# A minibinder against dihydrofolate reductase, swap by swap

The target is an animal dihydrofolate reductase, the enzyme that reduces dihydrofolate to tetrahydrofolate.

Target sequence: MSQKKFSLIAAACENMGIGINGSLPWRLKNELKYFNQRTTKIDDISKKNALIMGRKTYFGIPENKRPLPGRLNIVLSATSKQSDYPAGVLLCRSFDEAIAKLADPSLSEEIENVWIVGGYSVYKEAMASPLCHRIYFTEIKASFECDAFFPNIPDDFKLVENDDDLPSEVQEENGLKYQYKIYEKL

The starting design is a helical minibinder of 90 residues: SLSEFKSNAKIVMDLALAIFVDNPGKTLQELKDILREQAQLWIDEFSPEVKELINELAEVVFEGQKKGLTKEEVKKKILKIINRFIKEMQ

In silico complex, binder last:
Amino acid sequence: MSQKKFSLIAAACENMGIGINGSLPWRLKNELKYFNQRTTKIDDISKKNALIMGRKTYFGIPENKRPLPGRLNIVLSATSKQSDYPAGVLLCRSFDEAIAKLADPSLSEEIENVWIVGGYSVYKEAMASPLCHRIYFTEIKASFECDAFFPNIPDDFKLVENDDDLPSEVQEENGLKYQYKIYEKL
Amino acid sequence: SLSEFKSNAKIVMDLALAIFVDNPGKTLQELKDILREQAQLWIDEFSPEVKELINELAEVVFEGQKKGLTKEEVKKKILKIINRFIKEMQ
């Protein structure tokens, strides 16, 4: 049974904060555009990428922007009903169920890349998997009040050079500095 | 760039298909306006290729509704158009 490797993508401030009250504590328009472009990027136009996220992350997306277009939105929830979601959202009861469905030929032939997009428990479970390839990590160089966090990155991930289309220098927007980093599981 | 166009085209295609299902009985101009507004939520600056793609996909949506096509038939027509843009940009 062939299983796709996946990557995580996240933006975190100092102390690994990723959110407050179900929303981002910052407003970084260019960082959001990067997220959308990176997670939508495909080589074969007949395919699309998949996003795996928790229920809280999904409903934290503004209502007029969910489900995220151009990508299969997979939501993990033990308690939600399919009627809570628009058509085209794939509801799974667990991370393992999502991975099993993505390995099924009916989906695997249509999906190019798999992205893990939060929150904490989904990131943590994904990082423990042998299928985890990379963490695309935007490091925001400021402190914000947060109640949601990104897990500590394990020692078996190493910082690697950014892709050719991803700048390595510090970015600045709205008075906030941030930097794109890539960690790879070796 | 071609990679950026592919990503944007995937977004516009998904939006066009949703509009096809959710917006029966609209004029061609209304469909163009709706698709442009929805795409603007995701694409900050439209390249000339994306602007033309939006117009062509709105036409496919309009004609597809008029002819009673299925969503899958409309999707196939949209992919053919996108592949033409990709070929022309290579």

The site on the target comprises a helix face running from Lys29 to Thr40, the following loop from Lys41 to Lys48, and a second loop from Asn64 to Arg71. The binder's helix 1 reaches all three. Its helix 2 lies against target Asn36 and the second loop, while its helix 4 meets target Ile45 in the first loop.

All the structures and binding outcomes here are computed predictions, not measurements. Each variant is made from the best design so far and compared with it, and every swap is in the binder.

## Around target Ile45

The K6Y variant, modelled in complex with the target, is seemingly a far weaker binder. Lys6, on binder helix 1, hydrogen-bonds to the backbone of target Asp43 and lies against Ile45. With tyrosine there, the complex has no reliable predicted arrangement, so there are no new contacts to read. A rigid ring may fit this loop less well than a flexible chain does. Lys6 stays.

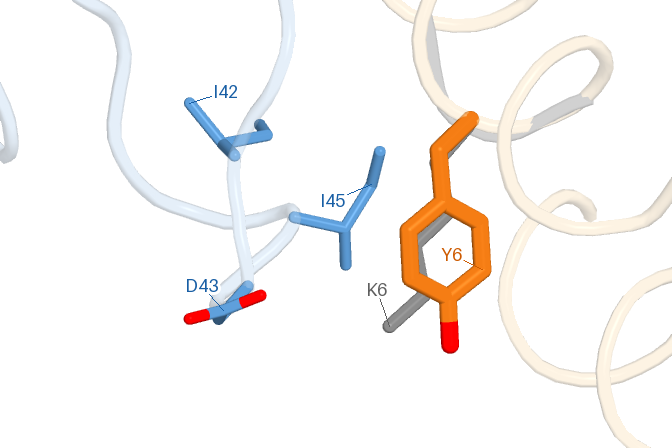
K6Y, with the old side chain in gray, the new one in orange, and target Ile42, Asp43 and Ile45 in blue. Only one of the repeated predictions is pictured each time, with dashes for its possible hydrogen bonds; some don't hold up in repeat predictions, and the text doesn't count them.

As far as predicted binding goes, N83K is beneficial. Asn83, on binder helix 4, only grazes target Ile45, whereas lysine rests against it. Lysine's run of methylene groups plausibly gives the isoleucine a better partner than a short polar amide does. The swap is carried forward.

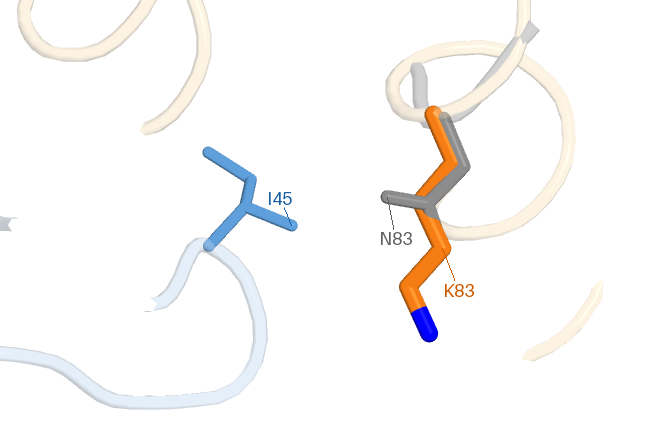
N83K beside target Ile45.

Relative to the best design so far, L79V is predicted to make a poorer binder. Leu79, also on binder helix 4, brushes target Ile45 and Ser46. Valine keeps only the faint contact with Ile45, and binder Lys6 loses its own packing against that residue. The shorter, β-branched side chain may change how the helices sit around the loop, and Leu79 is retained.

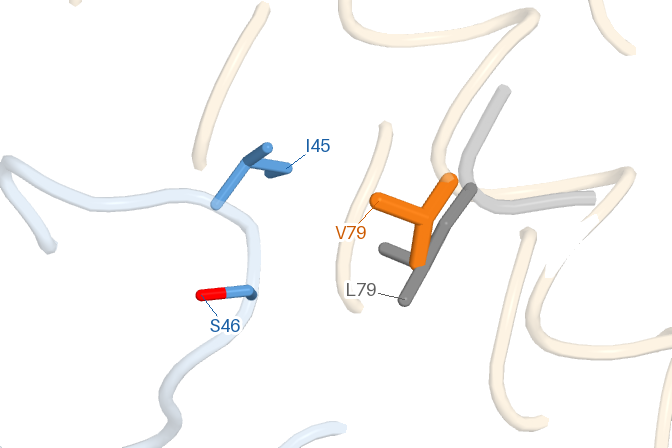
L79V with target Ile45 and Ser46.

## Over target Pro69

For W42F, the predicted outcome is a gain of affinity. Trp42, on binder helix 2, spreads across target Asn36, Lys65, Leu68 and Pro69, while phenylalanine keeps just Lys65 and Pro69. The smaller footprint does not itself explain a gain, though a single ring may settle more comfortably against the proline and the lysine's aliphatic stem. Phe42 joins Lys83 in the best design so far.

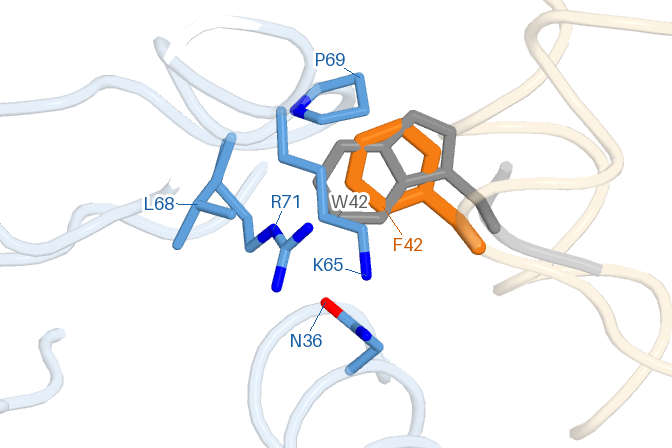
W42F among target Asn36, Lys65, Leu68, Pro69 and Arg71.

Modelled with the target, the L15A variant appears to bind far more weakly. Leu15, on binder helix 1, sits against target Pro69, and alanine makes no lasting contact with the target. A methyl group is probably too short to cover the proline's nonpolar ring. Leu15 stays.

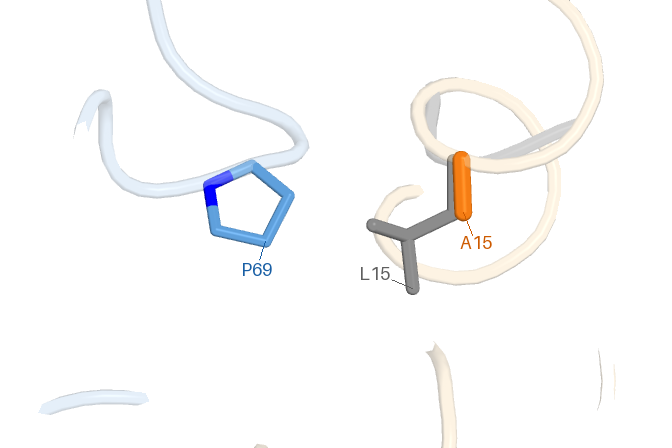
L15A next to target Pro69.

## Binder helices 1 and 4, from target Gln37 to Ile45

In terms of predicted binding, A18K+I82L+I86V is beneficial. Binder position 18, on helix 1, has no persistent target contact as either alanine or lysine. On helix 4, Leu82 and Val86 lie against target Ile45, as both isoleucines did. Meanwhile, binder Lys10 loses its packing with target Lys48, and binder Lys83 its packing with Ile45.

The reshaped hydrophobic pair may cradle Ile45 better, but the swaps arrive together and none can take the credit alone. All three are carried forward.

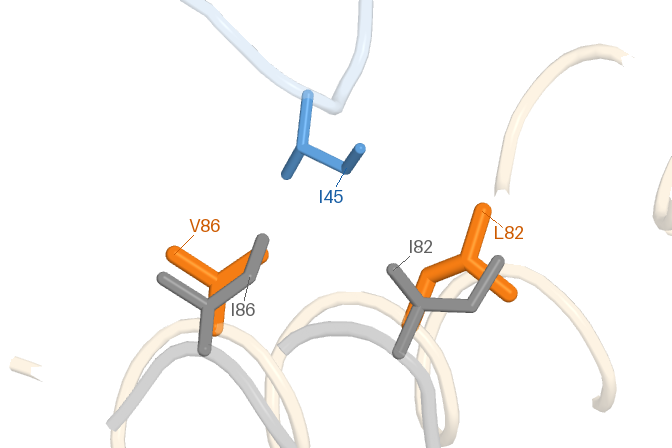
I82L+I86V around target Ile45.

Compared with the best design so far, N8E is expected to give an equivalent binder. Asn8, on binder helix 1, hydrogen-bonds to target Gln37, which glutamate only skims. That bond seems to be worth little, perhaps because water can satisfy these polar groups about as well. With nothing gained, Asn8 remains.

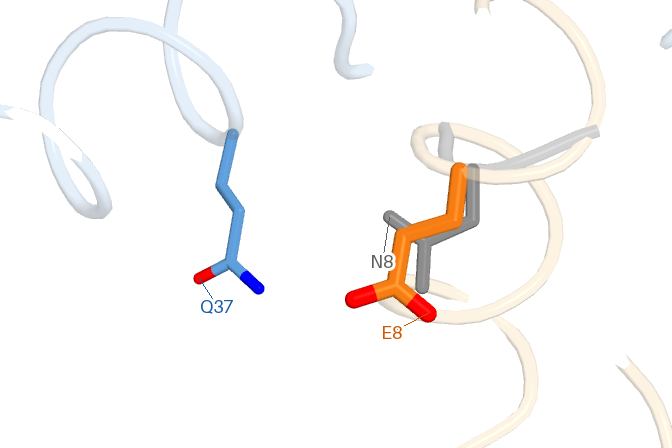
N8E beside target Gln37.

The predicted outcome of L82N is a large loss of affinity. Binder Leu82 presses against target Ile45, while asparagine hardly reaches it. Contacts on binder helix 1 change too: Ser7 loses its hydrogen bond to target Thr40, and Lys10 trades target Ile42 for Thr40 and Gly70. A polar amide is presumably a poor partner for isoleucine, and the effect appears to spread across the interface. Leu82 is kept.

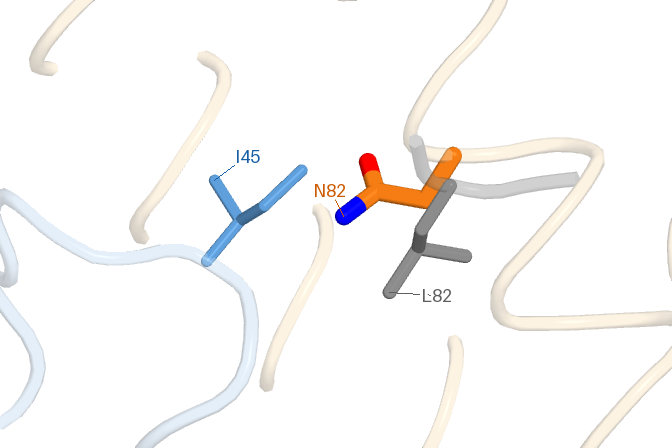
L82N with target Ile45.

The S7N variant, in its modelled complex, looks like a weaker binder. Ser7, on binder helix 1, both touches target Thr40 and hydrogen-bonds to it. Asparagine instead bonds to the side chain of target Gln37 and the backbones of Gln37 and Lys41, and lies against Thr40 and Lys41. Binder Lys6 picks up target Ile42, but binder Ile11 comes away from Thr40.

Extra hydrogen bonds need not help, since each polar group must shed water to form them. The small serine probably allows a closer fit at Thr40, and it stays.

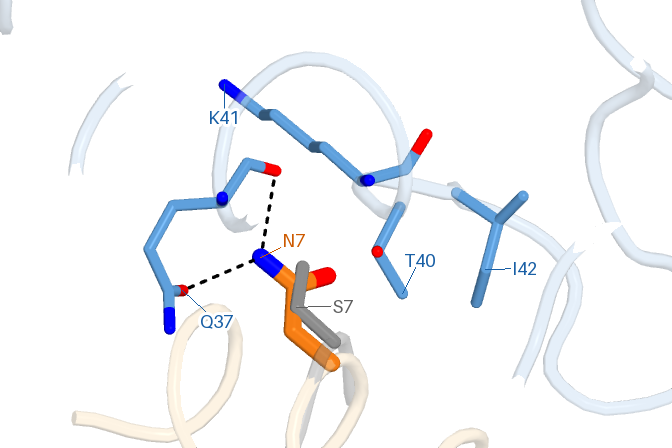
S7N among target Gln37, Thr40, Lys41 and Ile42.

## The two target loops and the rim

As far as computed binding goes, K6Y+S7T+F42W is strongly detrimental. Binder Tyr6 lies against target Ile42, Asp43 and Ile45 without lysine's backbone hydrogen bond. Binder Thr7 touches target Gln37 and Thr40 but lacks serine's bond to Thr40, and binder Trp42 regains target Asn36 and Leu68. Elsewhere, binder Asn8 loses its bond to Gln37, and binder Ile11 its contact with Thr40.

Tyrosine at 6 and tryptophan at 42 have each already fared worse than the residues they replace here, so both are suspects, while threonine's share cannot be separated. None is kept.

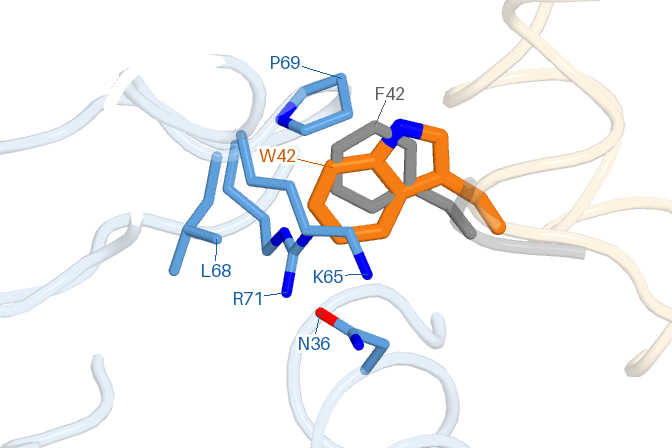
F42W with target Asn36, Lys65, Leu68, Pro69 and Arg71.

Relative to the best design so far, K6M gives a binder of about the same predicted strength. Methionine cannot make lysine's hydrogen bond, but it stretches along target Ile42, Asp43, Asp44 and Ile45. Target Thr40 loses its bond to binder Ser7 and its packing with binder Ile11. Position 6 therefore seems not to require a charge, and a flexible chain may recover through packing what it gives up elsewhere. The design keeps Lys6.

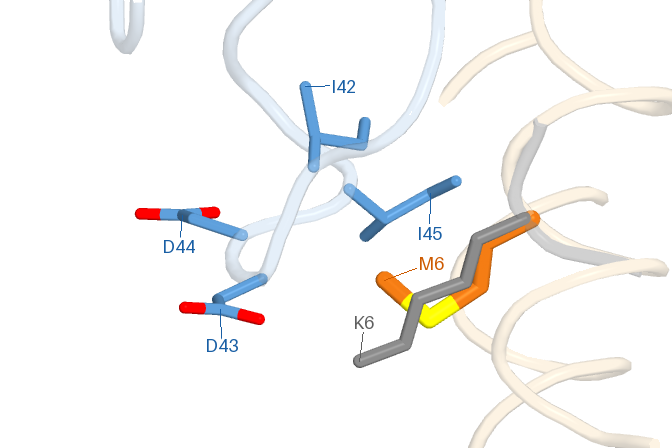
K6M along target Ile42, Asp43, Asp44 and Ile45.

For L82Q, the prediction is a loss of affinity. Glutamine makes only glancing contact with target Ile45, where binder Leu82 sits snugly. The penalty is milder than with asparagine, perhaps because the other contacts hold this time. Both amides suggest that this spot on helix 4 needs a hydrocarbon side chain, and leucine stays.

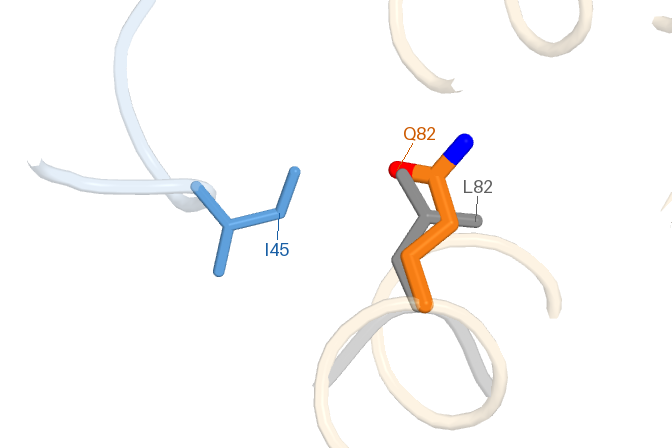
L82Q next to target Ile45.

Modelled against the target, the S3R+E4Y+K83F variant is seemingly a weaker binder. On binder helix 1, Ser3 only brushes target Lys41; arginine forms a salt bridge with target Asp165 but also lies against Lys41, bringing two positive charges together. Binder Tyr4 grazes target Gln37, as the glutamate did, and also Asp165. On helix 4, Phe83 rests on target Ile45, where Lys83 now has only light contact with Ile45 and Ser46.

Binder Ser7 also loses its bond to target Thr40. That loss or the charge repulsion may outweigh the new contacts, but no single swap can be blamed. All three are dropped.

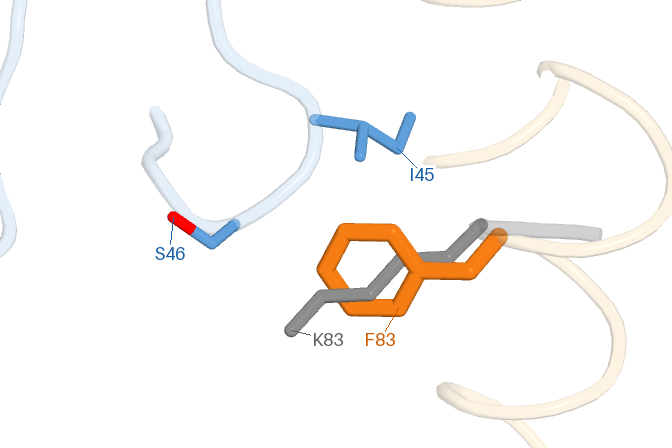
K83F beside target Ile45 and Ser46.

Where predicted binding is concerned, K6W is highly detrimental. Tryptophan rests on target Ile42 and Ile45 but lacks the bond that binder Lys6 makes to the backbone of target Asp43. Further along binder helix 1, Ser7 and Asn8 lose their hydrogen bonds to target Thr40 and Gln37, respectively, and binder Ile11 parts from Thr40. Since tyrosine also fares badly here while methionine is tolerated, the likely trouble is a bulky, rigid ring that disturbs how the helix sits. Lys6 remains.

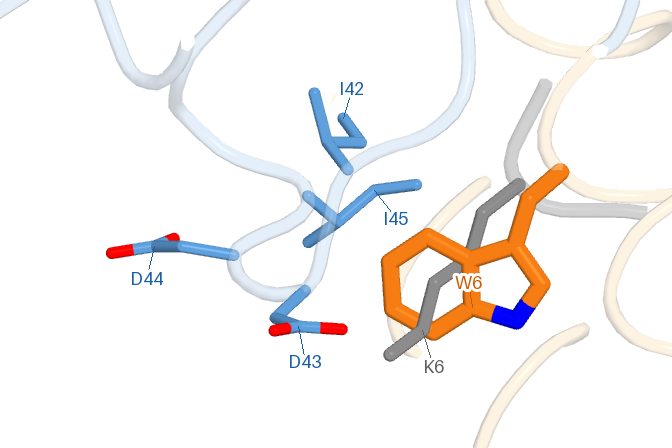
K6W with target Ile42, Asp43, Asp44 and Ile45.

Against the best design so far, N8E+L41F+L79Y is predicted to make a poorer binder. Binder Glu8 gives up asparagine's bond to target Gln37 and finds no stable partner on the target. On binder helix 2, Phe41 leans on target Lys65, where leucine only skimmed Asn64 and Lys65. On helix 4, Tyr79 lies against target Ser46, as Leu79 does in the best design so far. The bond from binder Ser7 to target Thr40 is lost again.

Since N8E alone is neutral, suspicion falls on the added rings or on the combination, though the contacts do not settle it. The variant is set aside.

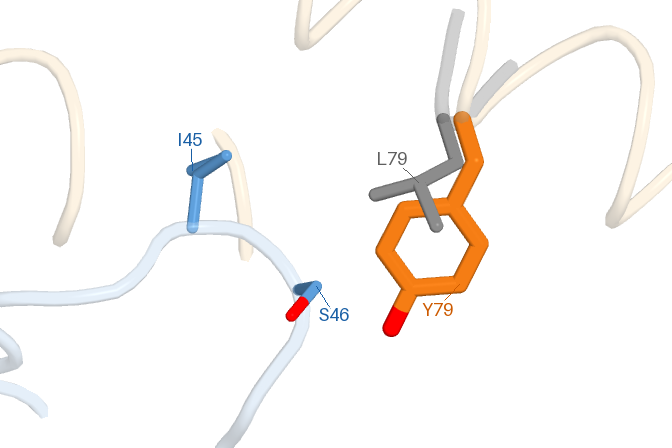
L79Y with target Ile45 and Ser46.

For K10I, the predicted outcome is essentially no change in affinity. Lys10, on binder helix 1, lies along target Ile42 and Ile45 and hydrogen-bonds to the backbones of Ile45 and Lys47. Isoleucine instead contacts target Thr40, Ile42 and Gly70, and binder Ser7 gains a bond to the Thr40 backbone. The two sets of interactions apparently balance, and Lys10 is retained.

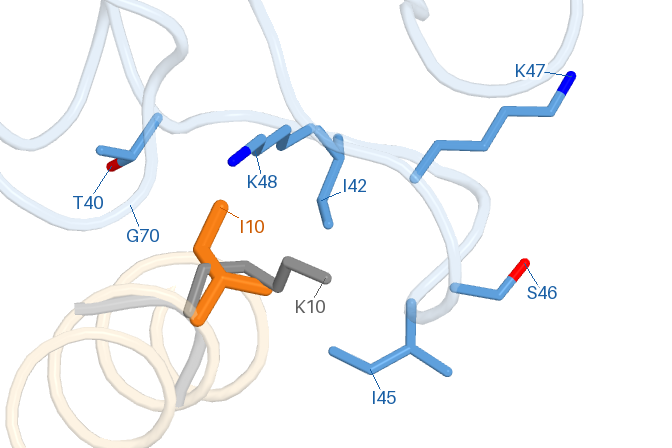
K10I among target Thr40, Ile42, Ile45, Ser46, Lys47, Lys48 and Gly70.

The F42V variant, modelled with the target, appears to be a weaker binder. Binder Phe42 covers target Lys65 and Pro69; valine keeps Pro69 and picks up Asn36, but loses Lys65. With both tryptophan and valine faring worse, the likely preference is for a side chain long enough to reach the lysine without the bulk of an indole. Phe42 stays.

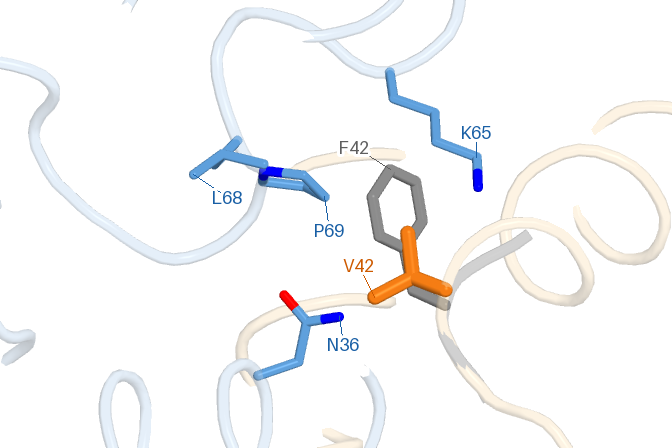
F42V with target Asn36, Lys65, Leu68 and Pro69.

## The whole interface

The best design overall carries A18K+W42F+I82L+N83K+I86V. It is predicted to bind far better than the starting design, and its interface is modelled with confidence.

Final sequence: SLSEFKSNAKIVMDLALKIFVDNPGKTLQELKDILREQAQLFIDEFSPEVKELINELAEVVFEGQKKGLTKEEVKKKILKILKRFVKEMQ

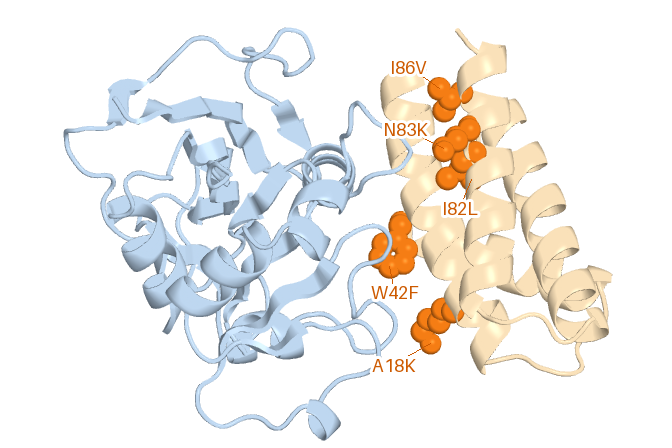
The final complex, with the target in pale blue, the binder in pale orange, and side chains that differ from the start as orange spheres.

The predictions favor nonpolar cover for two target residues, Ile45 and Pro69. At Ile45, they favor aliphatic side chains on binder helix 4, here Leu82 and Val86, with leucine preferred to valine at nearby position 79. At Pro69, they favor the reach of binder Leu15 and the single ring of Phe42. Binder Ile11 and Asp14 also lie on that proline, Asp14 bonds to the backbone of target Gly70, and binder Asp44 pairs with target Lys29, though no swap tests these three positions.

Along binder helix 1, the predictions favor a small serine at position 7, against target Thr40, and a flexible, unbranched lysine or methionine at 6. There is latitude for glutamate at 8 and isoleucine at 10. The predictions argue against large aromatics at 6, amides at 7 or 82, and cutting back the side chains of Leu15 or Phe42. On this surface, a side chain's fit appears to matter more than how many target residues it touches.